The target was the rRNA-processing protein UTP23-like protein from Mesangiospermae.

Target sequence: MKVKKQKRHRRAVRFYTACFGFREPFKVLCDGTFVHHLLVNKIVPADTAIANILGAQVKLFTTRCVLEELRSLGKSYTDSYNAAQILSTARCDHEQRKSAVNCLTEVIGEKNDEHFYVATQDAELRRKFHEVCYLNYLLL

Starting nanobody, numbered sequentially along the chain: QVQLQESGGGLVQAGGSLRLSCAVSGITVSNYVFYWYRQAPGKQRELVAIIYIAGITMYADSAKGRFTISRDNTKNTVYLQMDNLKPEDTAVYYCNASGLYDDYWGQGTQVTVSS

A model of the two together, with the target as the first chain:
Amino acid sequence: MKVKKQKRHRRAVRFYTACFGFREPFKVLCDGTFVHHLLVNKIVPADTAIANILGAQVKLFTTRCVLEELRSLGKSYTDSYNAAQILSTARCDHEQRKSAVNCLTEVIGEKNDEHFYVATQDAELRRKFHEVCYLNYLLL
Amino acid sequence: QVQLQESGGGLVQAGGSLRLSCAVSGITVSNYVFYWYRQAPGKQRELVAIIYIAGITMYADSAKGRFTISRDNTKNTVYLQMDNLKPEDTAVYYCNASGLYDDYWGQGTQVTVSS
Repeated sequence: MKVKKQKRHRRAVRFYTACFGFREPFKVLCDGTFVHHLLVNKIVPADTAIANILGAQVKLFTTRCVLEELRSLGKSYTDSYNAAQILSTARCDHEQRKSAVNCLTEVIGEKNDEHFYVATQDAELRRKFHEVCYLNYLLL
Repeated sequence: QVQLQESGGGLVQAGGSLRLSCAVSGITVSNYVFYWYRQAPGKQRELVAIIYIAGITMYADSAKGRFTISRDNTKNTVYLQMDNLKPEDTAVYYCNASGLYDDYWGQGTQVTVSS
């Protein structure tokens, strides 16, 4: 992890703690691109690695819709699916599969009352979450 | 009105290639995650490929190495290039756009691969 990204993330953590009452352990919602990235780069244990980047304790979450998206990609993503299964599961009540993006949006909600951070490797998706949930800081 | 219109399907011999297009109006393709799905008769719909907003792609095992998802922002169109086609690729192919709050589907295009 580059020092500039770490410094930016730690600055954001201090901001959300001071201004919006975010508290440790910080809740991090991970999409499939993020989980897959951690796995292929052998960043384990994931919670320890993310805690070092943020300078704070974290708890990693995913959703059943993210899990099903990874499962749908097939056997070569079994390791990513298994890695995502180990994370805590934020509740989603989607009986029919939603895309990971729709699901995460609904879990976060309009006000982000659970104080989630979002982790995705897709920089534009991160930017969009930041735009619509201005109180929400997205991880890279 | 948002409209996703698939085209480029048809009949092709095994080993051949097709390029599917999903022409989009009413939204900008670079603001959405795009999926290709396919559904063969009597089977459940299955995921084929994803292109995320910044261009990260992920492929189902059945598509890896043979299919390529891409987009052309100037034509507001998403593509699925399908090479080395096999009879088991025979299906109706659907494109799907997912944004934060909205989800749009095309009508599908038939791909038939003969031996």

Every structure and every effect on binding described here was computed, and none was measured in an experiment.

The first variant, M to Q at position 58 in the binder's CDR2, scored far below the starting design, which remained the parent. M58 had rested against target H36, L73 and Y77, whereas the glutamine version could not be placed on the target with confidence. Glutamine is about as long as methionine, but its polar amide was probably a poor match for this patch of rings and hydrocarbon.

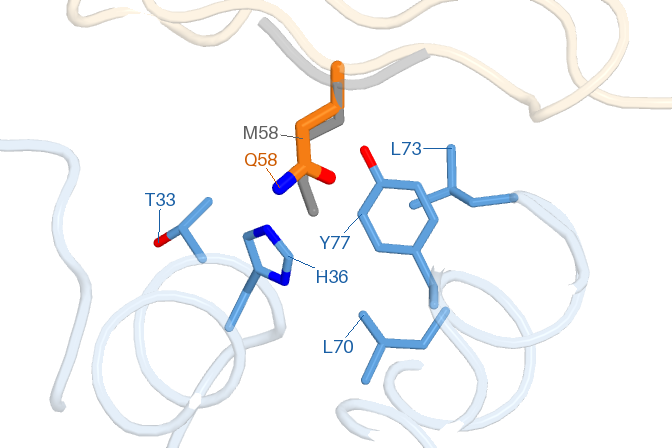
M to Q at position 58, with the variant laid onto the parent's pose, the old side chain in gray, the new one in orange, and target T33, H36, L70, L73 and Y77 in blue. Each close-up shows one of several predicted models, with close polar atoms joined by dashes; the text counts only contacts that most of the models share.

N to E at position 31, in CDR1, left computed binding about where it was. N31 had touched target K128, and E31 kept that contact while adding a salt bridge to it. The cost of pulling water away from the charged groups may have offset their attraction. The replacement was not kept.

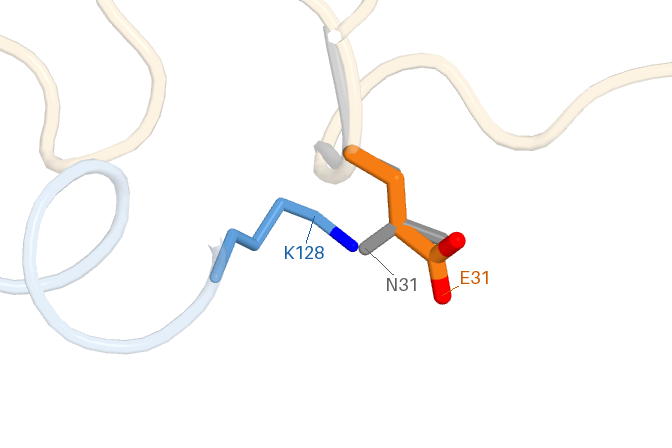
N to E at position 31, beside target K128.

With I to N at position 50, in CDR2, computed binding went down. In the parent, I50 lay against target E69, but no reliable arrangement emerged for the variant. Even a glutamate has a nonpolar stem, and isoleucine may have covered it better than the smaller, polar asparagine could. I50 stayed.

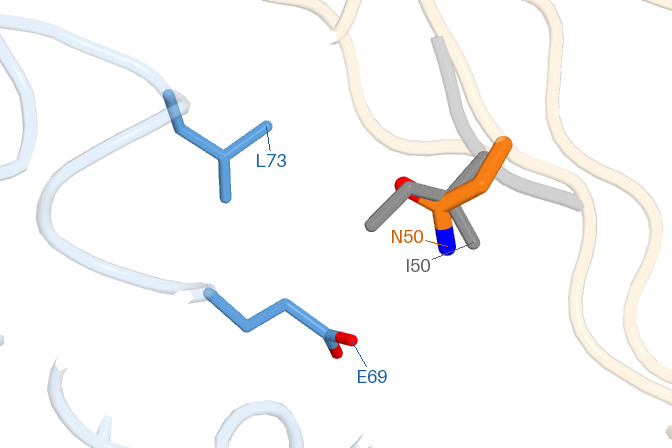
I to N at position 50, with the variant superimposed on the parent's pose near target E69 and L73.

A to H at position 54, also in CDR2, scored level with the parent. A54 made a backbone hydrogen bond to target D122 and sat against D122 and E124. Histidine preserved all of this and reached target A123 as well. There appeared to be room for a larger side chain, though no reward for the extra surface, and alanine was retained.

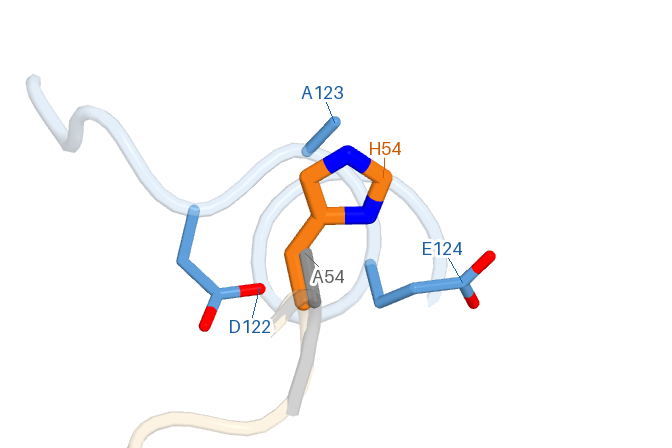
A to H at position 54, alongside target D122, A123 and E124.

G to D at position 99, in CDR3, was expected to hurt binding. The backbone of G99 hydrogen-bonded to target N102, and with aspartate the binder's placement became uncertain. Glycine fits tight spaces and adopts backbone angles that other residues resist, so added bulk, lost flexibility or the new charge could each have been responsible. The parent was unchanged.

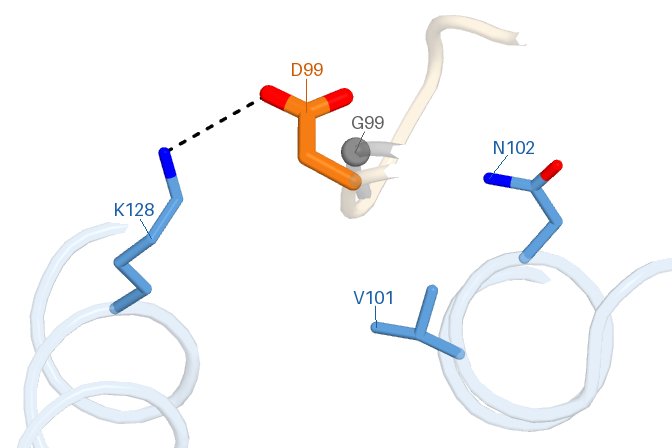
G to D at position 99, shown with target V101, N102 and K128.

Y to K at position 101, farther along CDR3, raised computed binding. Both the tyrosine and the lysine leaned on target T105, so the contacts did not explain the gain. A bulky aromatic ring had given way to a flexible, well-hydrated side chain, which the loop may have accommodated more easily. The K101 variant became the parent.

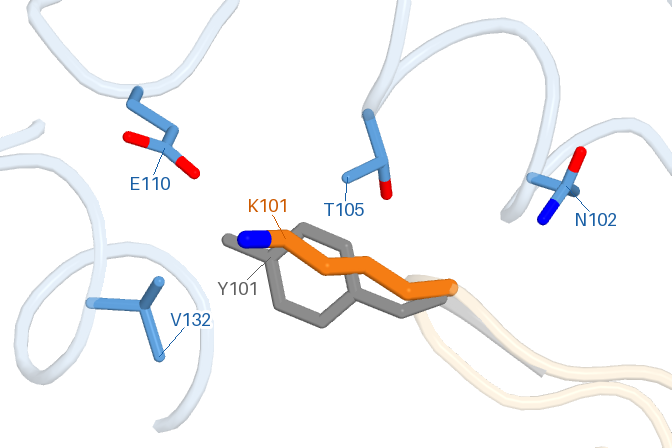
Y to K at position 101, shown with target N102, T105, E110 and V132.

A to P at position 54 scored far below this new parent and was dropped. Alanine had supplied the backbone hydrogen bond to target D122 and contact with D122 and E124, while proline yielded no trustworthy complex. Proline has no backbone NH to donate and restricts the shape of a loop. Either could explain why it failed where the larger histidine had been tolerated.

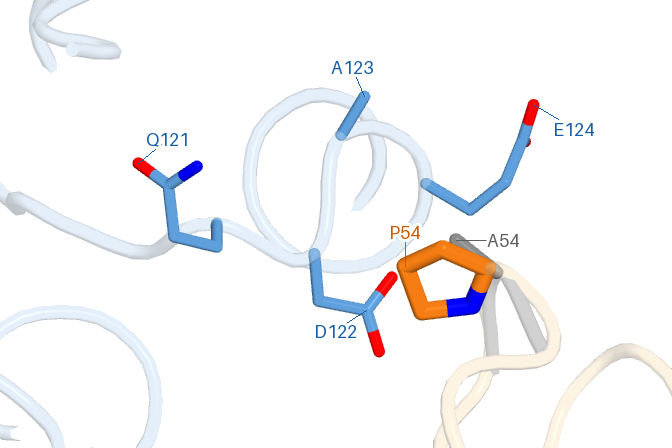
A to P at position 54, with the variant laid onto the parent's pose beside target Q121, D122, A123 and E124.

After S to L at position 98, in CDR3, computed binding fell sharply. Binder S98 had formed a hydrogen bond with target S99, and the leucine variant found no dependable position. Leucine removed the hydroxyl and probably crowded a site suited to a small polar group. The parent kept its serine.

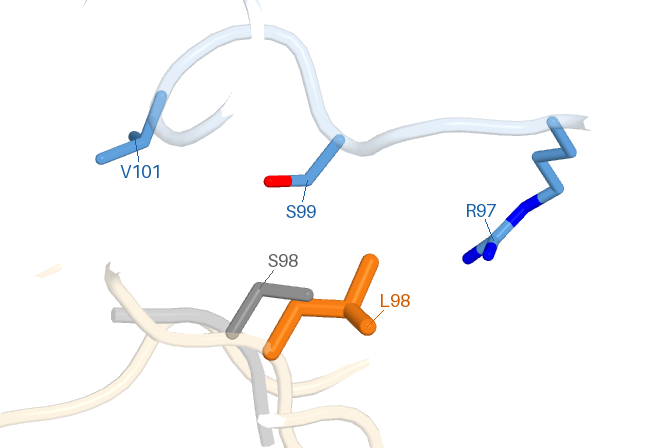
S to L at position 98, near target R97, S99 and V101.

G to E at position 99 was expected to hurt binding badly. In this parent G99 only grazed target V101 and N102, yet glutamate left the binding mode unresolved. Together with the aspartate result, this suggested that glycine mattered for its size or backbone freedom. Both replacements were acidic, however, so an effect of charge could not be excluded. G99 remained.

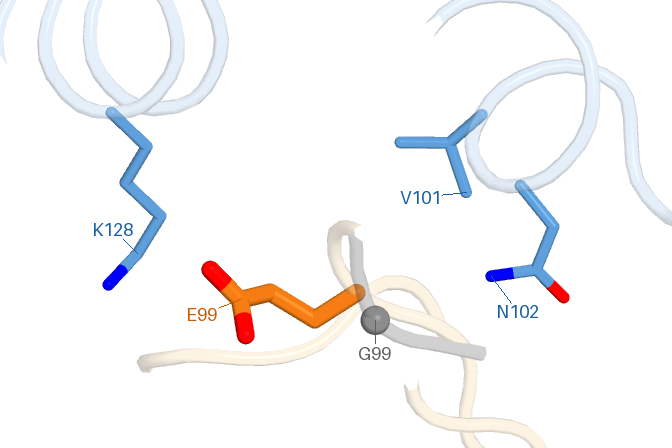
G to E at position 99, near target V101, N102 and K128.

K to E at position 101 made no appreciable difference to computed binding, and K101 stayed. Lysine had rested on target T105, whereas glutamate merely brushed N102 and T105. Elsewhere, binder Y52 and I56 gained contact with target D122, and binder I50 lost contact with target L73. Since reversing the charge was tolerated, the earlier gain here seemed to owe more to removing tyrosine than to adding a positive charge.

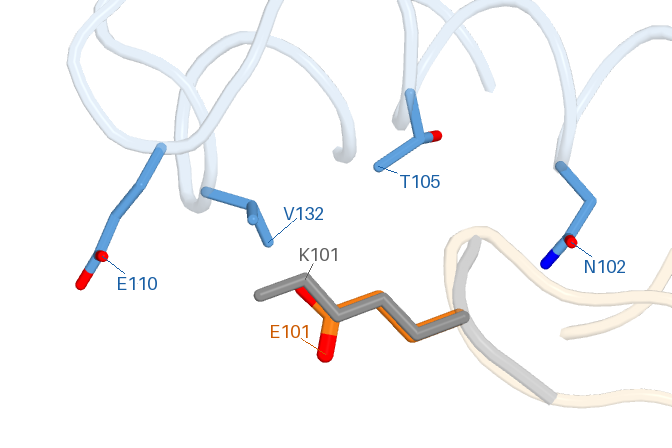
K to E at position 101, with target N102, T105, E110 and V132.

The variant with I to V at position 56, in CDR2, scored below the parent and was set aside. I56 lay against target Q121, which valine, shorter by a carbon, scarcely reached. Binder M58 also lost its contact with target T33, although binder Y59 gained a backbone hydrogen bond to target Y77. The looser fit apparently outweighed that new bond.

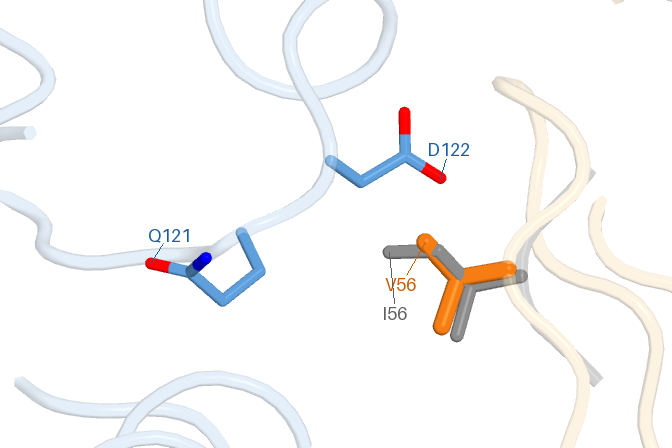
I to V at position 56, next to target Q121 and D122.

Y to D at position 52, in CDR2, lowered computed binding. Y52 had pressed against target T33 and hydrogen-bonded to target E69. The variant was modelled in a different pose, with D52 touching target S88 and T89 and bonding to the T89 backbone. At the original site, aspartate would have lacked the ring's reach and brought a negative charge toward E69, which plausibly drove the move. Y52 was kept.

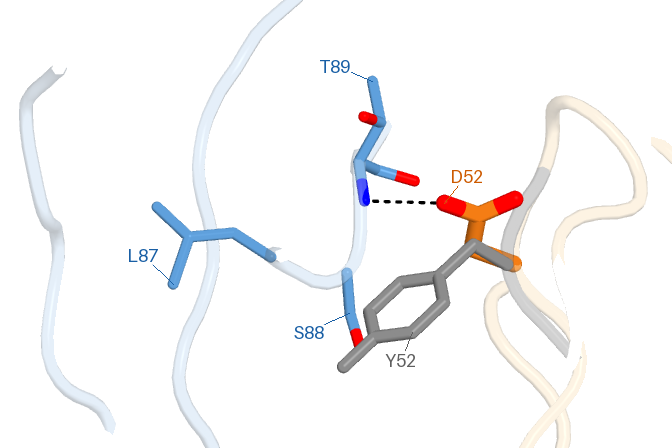
Y to D at position 52, with the old binder laid onto the new pose near target L87, S88 and T89.

A to S at position 54 scored far above the parent. Serine retained the backbone hydrogen bond and the contact with target D122, and added a side-chain hydrogen bond to the same residue, although alanine's contact with target E124 was absent from this model. A hydroxyl already held close by the backbone probably paid little to engage the aspartate, a bond that histidine had not made. The new parent carried S54 and K101.

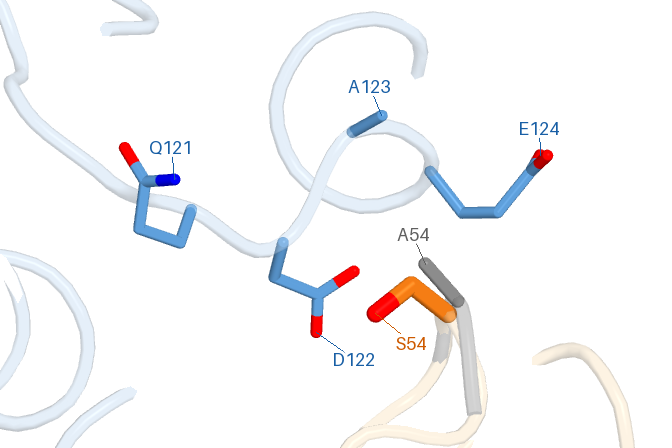
A to S at position 54, beside target Q121, D122, A123 and E124.

With M to T at position 58, computed binding dropped steeply, and the parent stood. M58 had nestled among target T33, H36, L73 and Y77. The variant adopted another pose, in which T58 made only glancing contact with target P45. Short, branched threonine had now fared poorly, as had longer glutamine, suggesting that the site needed both reach and a nonpolar side chain.

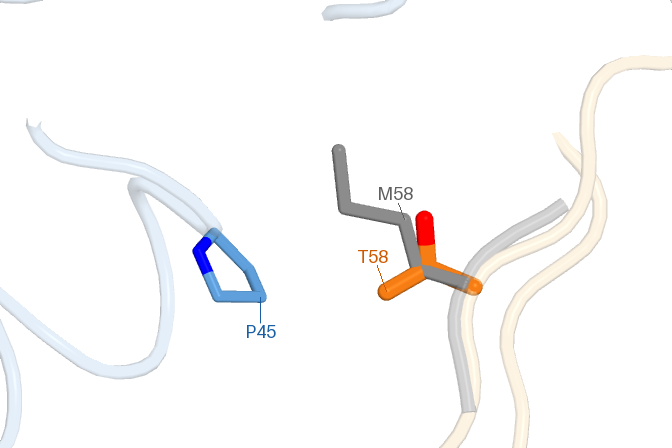
M to T at position 58, with the old binder superimposed on the new pose near target P45.

L to G at position 100, in CDR3, was expected to help binding greatly. L100 had made backbone hydrogen bonds to target N102 and T105 and lain against T105, K128 and F129. Glycine kept only the bond to N102. Binder K101 also came away from target T105, and binder N31 no longer rested on target K128. In exchange, N31 and the backbone of binder S30 formed hydrogen bonds to target R127, and binder Y52 gained contact with target D122. Removing the leucine may have let the nanobody settle so that CDR1 engaged the helix bearing R127. G100 joined S54 and K101 in the parent.

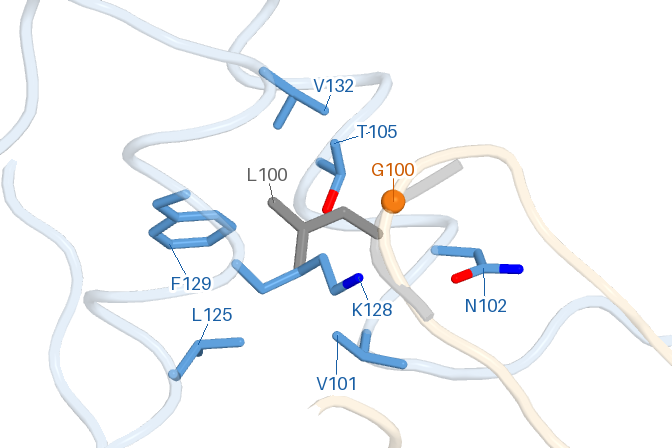
L to G at position 100, shown with target V101, N102, T105, L125, K128, F129 and V132.

I to M at position 53, in CDR2, scored about the same as the parent and was not adopted. Both residues made a backbone hydrogen bond to target D122 and touched E124 and L125. Methionine extended to target K128 too, but binder S54 lost the contact with target E124 that it had in this parent, and binder K64 lost a hydrogen bond to target S76. The gains and losses may have cancelled.

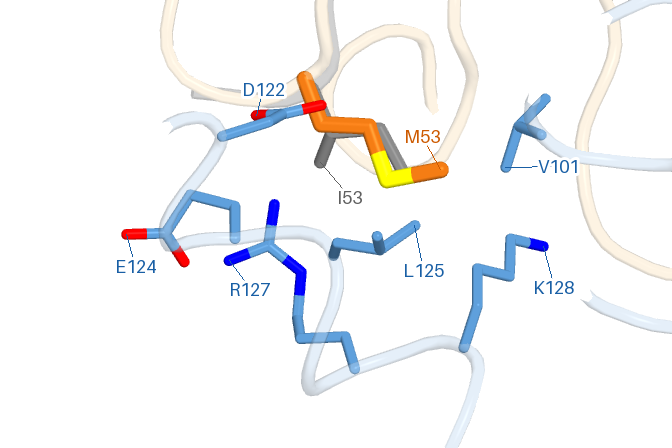
I to M at position 53, shown with target V101, D122, E124, L125, R127 and K128.

The best design overall combined A to S at position 54, L to G at position 100 and Y to K at position 101. It scored far above the starting nanobody, and its interface was predicted with confidence.

Final sequence: QVQLQESGGGLVQAGGSLRLSCAVSGITVSNYVFYWYRQAPGKQRELVAIIYISGITMYADSAKGRFTISRDNTKNTVYLQMDNLKPEDTAVYYCNASGGKDDYWGQGTQVTVSS

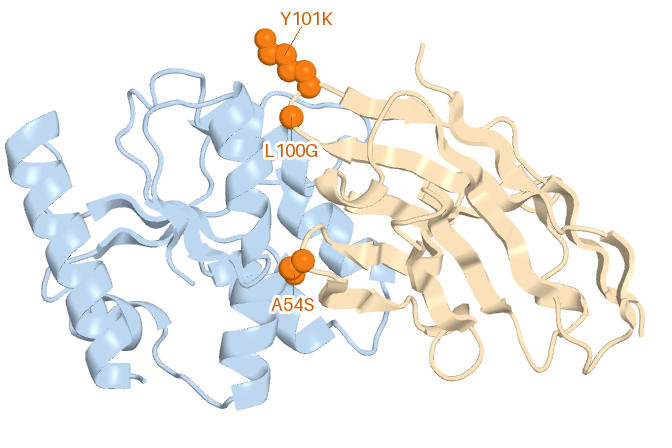
The whole final complex, with the target in pale blue, the binder in pale orange and the side chains that differ from the start as orange spheres.

The predictions favored a binder anchored through CDR2. They called for a long nonpolar side chain at position 58, against target T33, H36, L73 and Y77, and for tyrosine at 52, bonding to target E69. Isoleucine was preferred at 50 and 56, against target E69 and Q121 respectively, while either isoleucine or methionine served at 53. Position 54 did best with serine, which held target D122 through both backbone and hydroxyl.

In CDR3 the predictions favored small residues: serine at 98 to bond with target S99, and glycines at 99 and 100 with their backbones bonded to target N102, an arrangement in which CDR1 reached target R127. Position 101 accepted a flexible side chain of either charge. Other binder residues made contacts that were never tested by replacement, including Y35 with target E69, Y37 and D103 with target R97, and framework L47, A60, D61 and K64 with the target stretch from S72 to S76.

The changes to avoid, by these predictions, were polar replacements at 50 and 58, aspartate at 52, proline at 54, a shorter side chain at 56, leucine's bulk at 98 or 100, acidic residues at 99 and tyrosine at 101. Extra contacts alone, even a salt bridge from position 31 to target K128, did not ensure better computed binding.